A binder for this site on the DUF4926 domain-containing protein from Rhodospirillales has to satisfy two kinds of chemistry at once. The surface is built mostly from strands, and it sets valine, alanine and methionine side chains beside a glutamine, acidic groups and exposed backbone. The nonpolar parts are best covered without stranding their polar neighbors away from water.

Target sequence: MQVVYVYQGGRDQALEGEVLELFPGARTLAATPGMQGMTEVTLEFPGGPVPDAVDRLRAMPRIVDAAPGSLGEGA

Starting binder, a nanobody of 119 residues: QVQLQESGGGLVQAGGSLRLSCAASGSISSIIEMGWYRQAPGKLRELVAAISRYGITLYADSVKGRFTISRDNAKNTVYLQMNSLKAEDTAVYYCNAGVLDDDDYQRYWGQGTQVTVSS

Backbone model:
């Protein structure tokens, strides 16, 4: 299962570490420049689905938004 | 290597609605975001709305609650639904695509479409 989240600004590995602490077993696959000066991070859950991951990410103060990784493919 | 074709601009009365479309073609698999910017005479070009390849959206504060960006992946097209239009929304609206190929980020622009909101 993959989830993408975005936060404002350039890459902040301390924030990404906080995310990993909240999601045991998750790992960061990529962190790339996203839209509008944000950083776009792909988070993987190798242990299977975490149904509320997107909602929990959206609830974090520094996280602007999150979405399922597979649903937004291509523009 | 990305081409953008805009449509849907025009003249509309204040309080009215308009829908812009932007179809992408060419090397579209590397597009990571699409969106709309606008520029009024004498002003800087500003972001209106953007949508990522994962469906994450971002709006300028001035349009939140009135404008909605959406995407049709089957058509490689983004739409901007503009409701409750105001005179201040009058501008040329530019479709934009951001493409990331490895570490090389490139931005492609449409030719622009005029939106005029009359009182």
């Amino acid at each position: 299962m993959q989830v993408v989240y975005v936060y404002q600004g350039g890459r902040d590995q301390a924030l990404e570490g906080e995310v990993l602490e909240l999601f045991p077993g998750a790992r960061t696959l990529a962190a790339t420049p996203g839209m509008q000066g944000m950083t776009e991070v792909t988070l993987e859950f190798p242990g299977g689905p975490v149904p509320d991951a997107v909602d929990r990410l959206r609830a974090m103060p520094r996280i602007v938004d999150a979405a399922p990784g597979s649903l937004g493919e291509g523009a | 290597q990305v081409q953008l074709q805009e449509s849907g601009g025009g003249l509309v009365q204040a309080g009215g609605s308009l829908r812009l479309s932007c179809a992408a073609s060419g090397s579209i698999s590397s597009i990571i975001e699409m969106g709309w910017y606008r520029q009024a005479p004498g002003k800087l070009r500003e972001l209106v709305a953007a949508i990522s390849r994962y469906g994450i959206t971002l709006y300028a504060d001035s349009v939140k609650g009135r404008f909605t960006i959406s995407r049709d992946n089957a058509k490689n097209t983004v739409y901007l639904q503009m409701n409750s239009l105001k005179a201040e929304d009058t501008a040329v609206y530019y479709c934009n695509a951001g493409v990331l190929d490895d570490d090389d980020y490139q931005r492609y622009w449409g030719q622009g479409t005029q939106v005029t909101v009359s009182s």

Numbering runs sequentially along each chain and follows no antibody scheme. The structures and outcomes described here are computed predictions, plausible but untested by experiment.

At the start, the binder's CDR2 loop supplies most of the contacts. Its R53 forms a salt bridge with target E40, while Y54 and I56 lie against the strands. Binder E33, S52 and I56 surround target M35, and binder Y37, L47 and L58 meet target Q36. Each variant is compared with the baseline, the best design up to that point.

## Variant 1: I32S

I32S is predicted to be harmful. The binder's I32, in CDR1, only grazes target P33, yet with serine the model finds no reliable pose. So light a contact hardly explains the result; the branched side chain may help to shape its own loop.

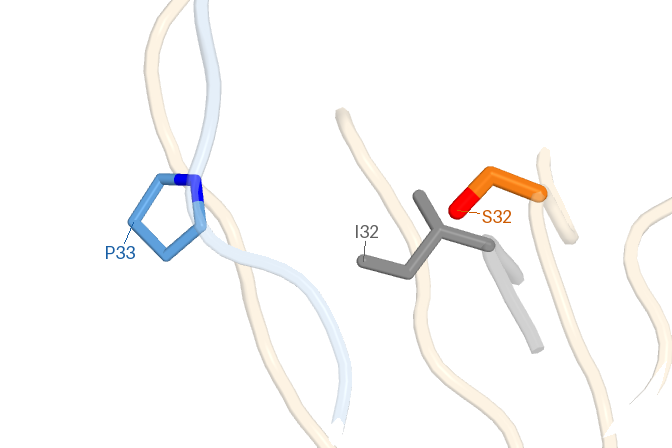
I32S near target P33, with the old side chain in gray, the new one in orange and target residues in blue. Dashes in these pictures mark polar contacts in a single prediction; the text follows the consensus of the predictions, so the two can differ.

## Variant 2: I56W

I56W is computed to be unfavorable. In CDR2, isoleucine fits against target V6, M35, D65, A66 and A67. Tryptophan is also hydrophobic, but leaves the placement of the binder uncertain, probably because its broad, rigid rings need more room than this patch offers.

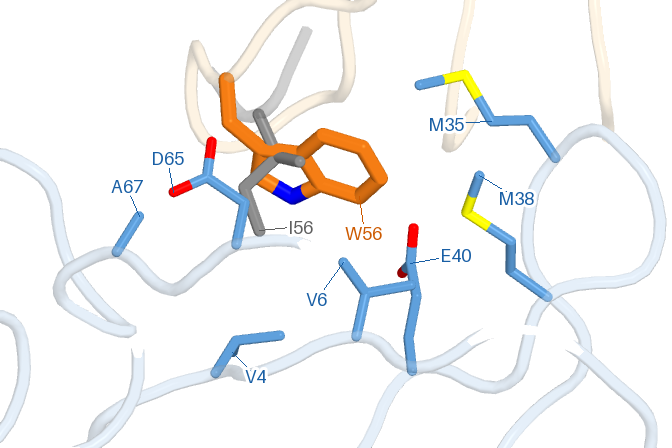
I56W among target V6, M35, D65 and A67.

## Variant 3: I31P+R53Q

I31P+R53Q is predicted to weaken binding, and no dependable complex emerges. Binder I31 has no lasting target contact, whereas R53 pairs with target E40 and makes a backbone hydrogen bond to target E73. Glutamine cannot supply the charge, and proline could distort CDR1, so either edit might be responsible.

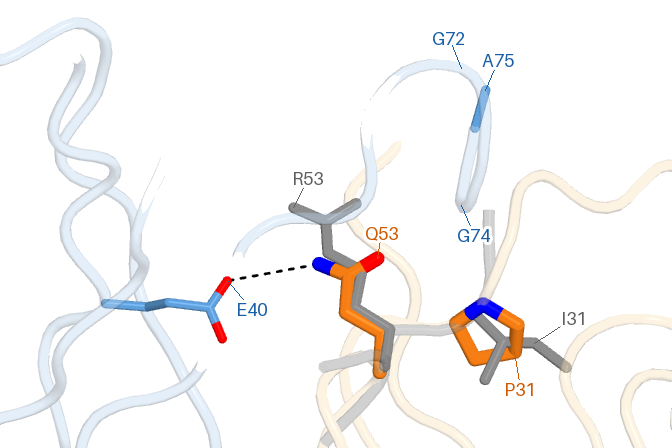
I31P+R53Q, shown with target E40, G72, G74 and A75.

## Variant 4: T57S

T57S is predicted to be harmless, with no clear gain, and is not kept. Threonine at this CDR2 position brushes target M35 and D65, and serine brushes only M35. Elsewhere, binder E33 gains a hydrogen bond to target Q36, and binder R53 and Y54 reach target L71. The lost methyl group seems to matter little.

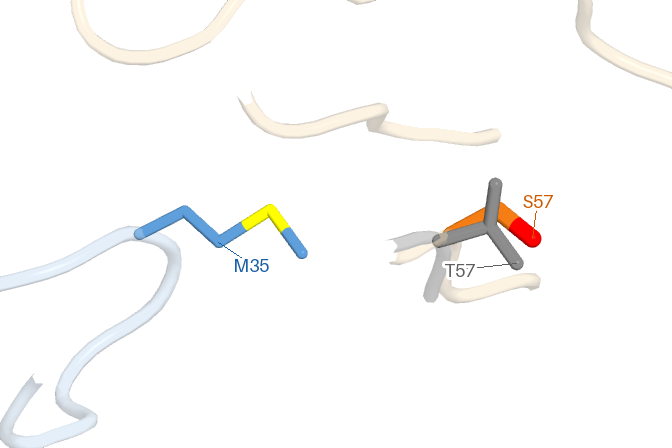
T57S beside target M35.

## Variant 5: R107Y

R107Y is computed to be favorable and enters the baseline. This CDR3 position makes only glancing contact with target Q36, as either arginine or tyrosine. The gains lie elsewhere: binder Y105 settles on target P33 and G34, and binder E33 hydrogen-bonds to target Q36. The effect may therefore be indirect, through the way CDR3 sits.

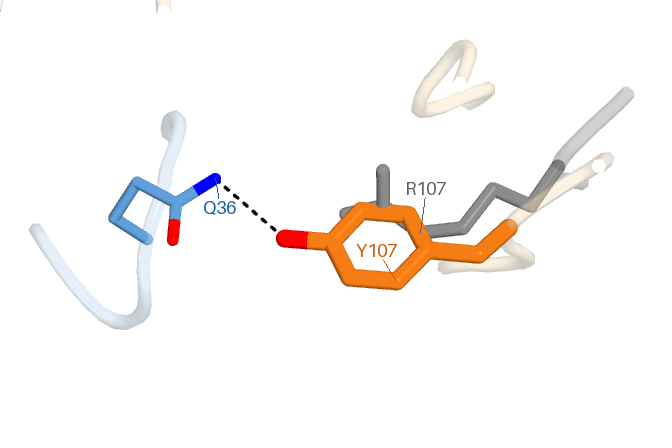
R107Y near target Q36.

## Variant 6: I32S

On the new baseline, I32S is predicted to weaken binding. Isoleucine now rests on target G34, and serine keeps no steady contact. The salt bridge from binder R53 to target E40 also disappears, which suggests that I32 helps to position more than itself.

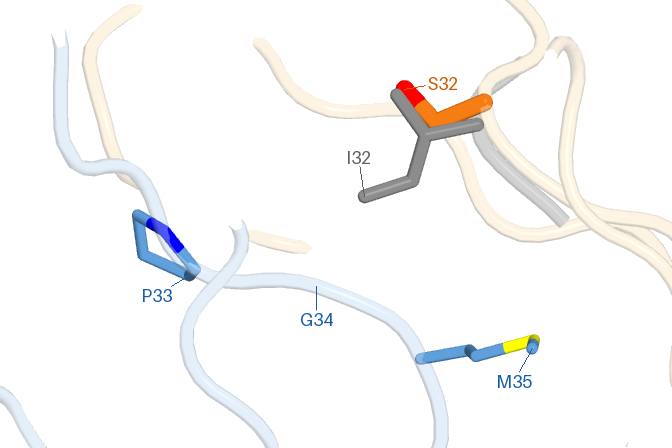
I32S beside target P33, G34 and M35.

## Variant 7: E33D

E33D is computed to be neutral and is not adopted. In CDR1, glutamate lies against target M35 and hydrogen-bonds to both the side chain and the backbone of target Q36. The shorter aspartate still touches M35 but bonds to that residue's backbone instead, while binder I32 slips off target G34. The two arrangements appear about equally good.

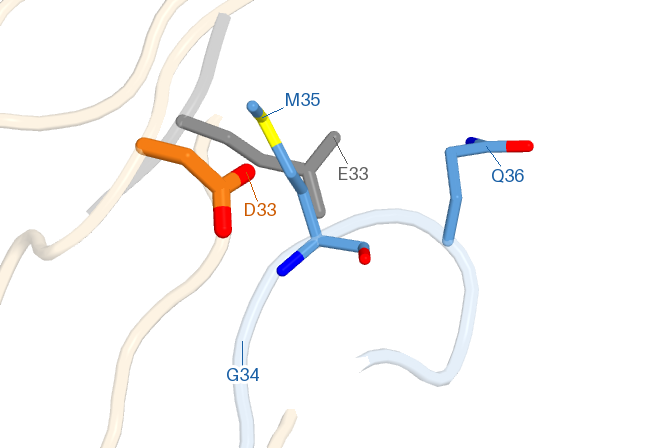
E33D with target G34, M35 and Q36.

## Variant 8: Y54R

Y54R is predicted to be very harmful. The binder's tyrosine covers target V4, E40, G69 and L71, and with arginine the model cannot settle on a pose. Although a positive charge near E40 looks attractive, a flexible chain is probably a poor substitute for the flat ring.

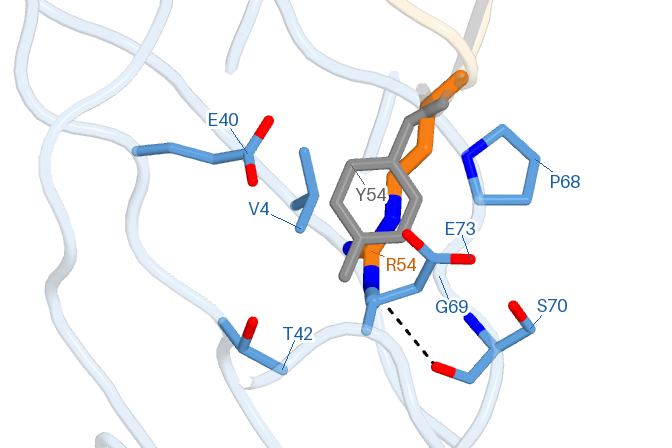
Y54R near target V4, E40, T42 and G69.

## Variant 9: I32S+Y107E

I32S+Y107E is computed to be strongly unfavorable. The edits replace the binder's isoleucine on target G34 and its tyrosine at the edge of target Q36, and no trustworthy pose remains. I32S is already costly alone. The pair fares worse, but this does not show what Y107E would do by itself.

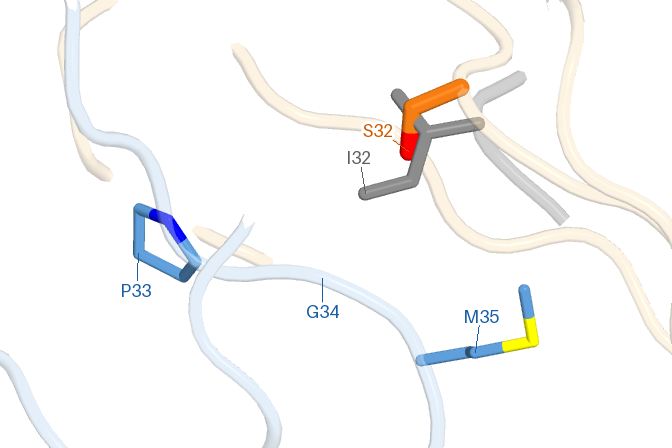
The I32S edit of this pair, with target P33, G34 and M35.

## Variant 10: E33D+S52N+D101E

E33D+S52N+D101E is predicted to strengthen binding greatly, and all three edits are carried forward. Binder D33 again trades the bonds to target Q36 for one to the backbone of target M35. In CDR2, N52 keeps serine's contact with M35 and adds a hydrogen bond to target E40. Position 101, in CDR3, has no stable contact before or after. Binder I32 leaves target G34, and binder Y54 leaves target E40.

Since E33D alone is neutral, the longer reach of the asparagine amide is a tempting explanation. No variant isolates it, however, and its bond to E40 does not persist in later models.

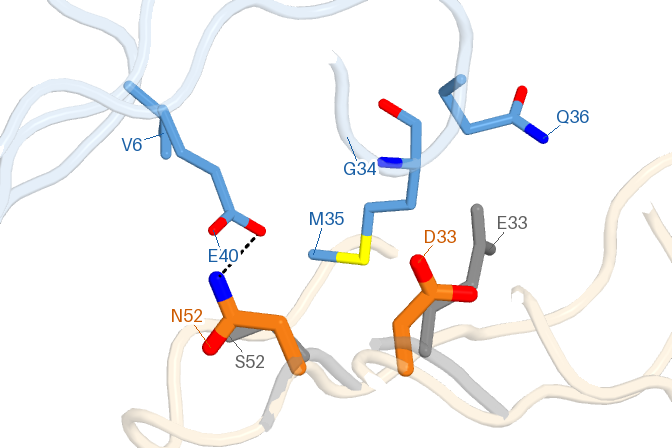
E33D and S52N around target G34, M35, Q36 and E40.

## Variant 11: D103L+Y107E

D103L+Y107E is predicted to be helpful and becomes the baseline. In CDR3, aspartate 103 only skims target T32 and P33, whereas leucine packs against T32. Position 107 gives up its faint contact with target Q36. A nonpolar side chain plausibly suits the threonine's methyl group better than a carboxylate does, though the two edits cannot be separated.

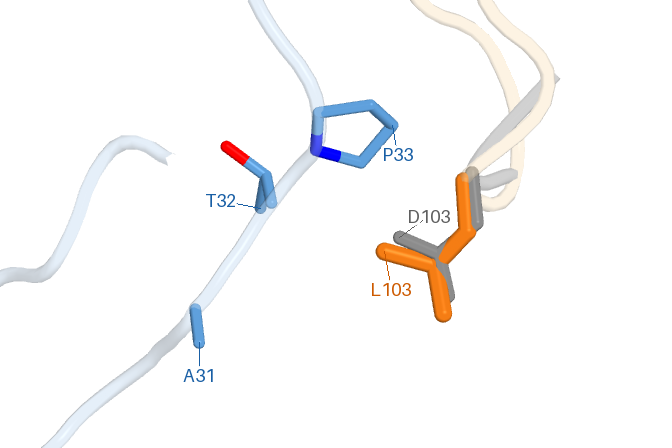
D103L beside target A31, T32 and P33.

## Variant 12: D33P+L58P

D33P+L58P is computed to be highly unfavorable, leaving no credible pose. Binder D33 bonds to the backbone of target M35, and binder L58, in CDR2, lies across target M35, Q36 and M38. Proline offers neither the carboxylate nor leucine's reach, and it lacks a backbone NH. Both lost contacts and a disturbed fold could contribute.

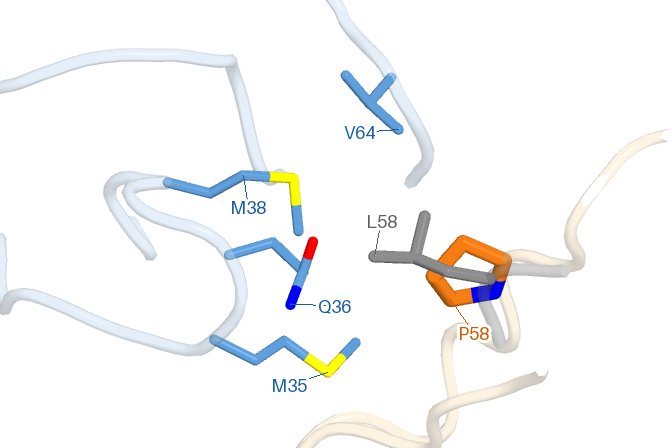
L58P laid onto the earlier design's pose, with target M35, Q36, M38 and V64.

## Variant 13: Y54N

Y54N is predicted to weaken binding. The binder's tyrosine spans target V4 and G69; asparagine keeps V4, loses G69 and hydrogen-bonds to target S70. The new bond apparently fails to repay the loss of the ring, consistent with the arginine result here.

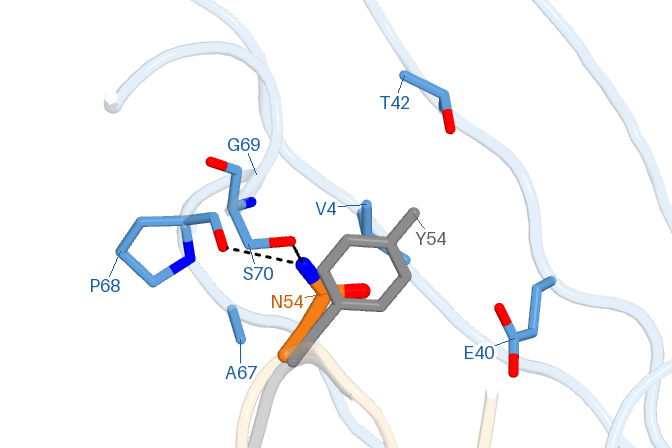
Y54N near target V4, G69 and S70.

## Variant 14: L58F

L58F is predicted to be severely harmful. Of leucine's three target partners, M35, Q36 and M38, phenylalanine retains only M38. Binder Y54 regains target E40, but binder L103 loses target T32. The ring likely fits this spot poorly and shifts the binder.

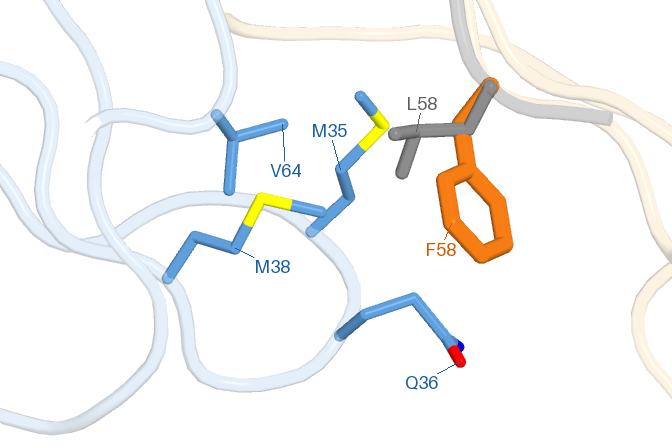
L58F with target M35, Q36, M38 and V64.

## Variant 15: N52Y

N52Y is computed to weaken binding sharply. Asparagine rests on target M35, while tyrosine reaches target V6, G34, M35 and E40 and bonds to the M35 backbone. Binder Y37 and A50 also gain M35, and binder I56 gains target Y5. However, binder L58 loses target Q36 and binder L103 loses target T32. The bulky ring seems to make its contacts by rearranging an interface that already fits.

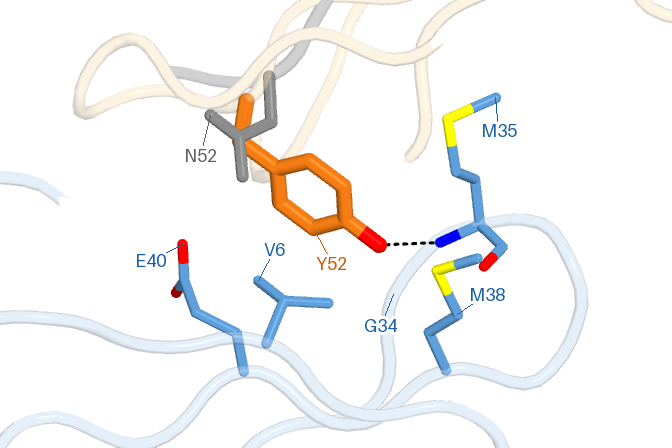
N52Y among target V6, G34, M35, M38 and E40.

## Variant 16: I28T+L103D+E107F

I28T+L103D+E107F is computed to be very unfavorable. Binder positions 28 and 107 hold no steady target contact in either form. At 103, leucine's packing on target T32 gives way to an aspartate that merely grazes target P33. This agrees with a preference for leucine, although the other edits may share the cost.

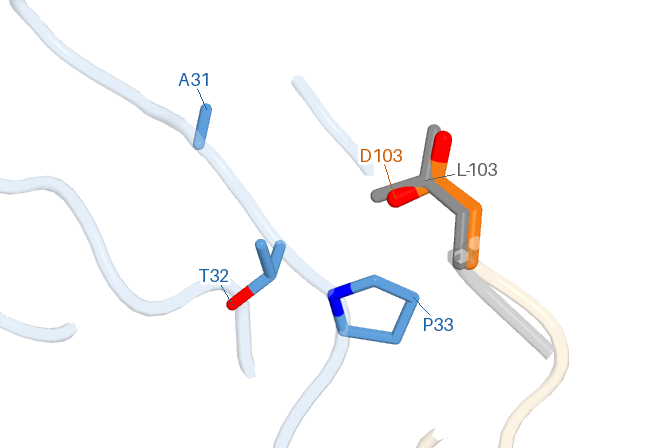
L103D beside target A31, T32 and P33.

## The resulting design

The best design overall is variant 11, which differs from the start by E33D+S52N+D101E+D103L+R107E. It is predicted to bind much more strongly than the starting nanobody, and its interface is modelled with confidence.

Final sequence: QVQLQESGGGLVQAGGSLRLSCAASGSISSIIDMGWYRQAPGKLRELVAAINRYGITLYADSVKGRFTISRDNAKNTVYLQMNSLKAEDTAVYYCNAGVLEDLDYQEYWGQGTQVTVSS

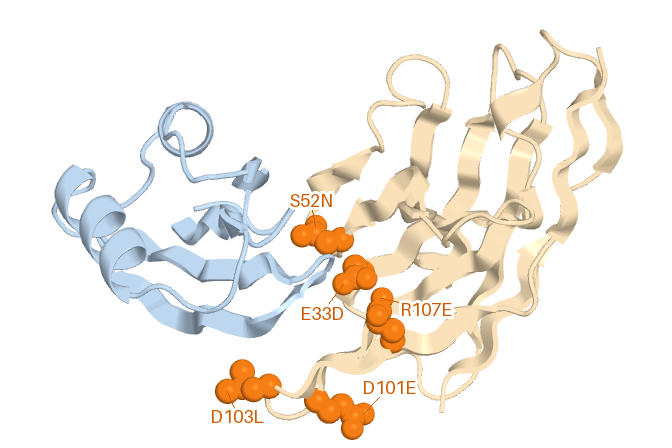
The whole final complex, with the target in pale blue, the binder in pale orange and side chains that differ from the start as orange spheres.

## What this target asks of a binder

The predictions favor a close fit around target M35 and Q36. On the binder, this means an acidic residue at 33, a small polar one at 52 and leucine at 58, with framework Y37 and L47 meeting Q36. Along the neighboring strands, they favor the ring of binder Y54 over target V4 and G69, and the compact binder I56 on target V6 and D65 to A67. Binder R53 supplies the countercharge to target E40, though it is never tested alone.

In CDR3, the favored design lays L100, L103 and Y105 over the target stretch from T32 to M35. Binder I32 is worth keeping despite its sparse contacts, while the evidence at 101 and 107 establishes no particular side chain.

The predictions argue against aromatic bulk at binder positions 52, 56 and 58, against arginine or asparagine at 54, and against serine at 32. Prolines in CDR1 and CDR2 appear only in unfavorable combinations. On this surface, extra contacts at one position are a poor bargain when they displace those around it.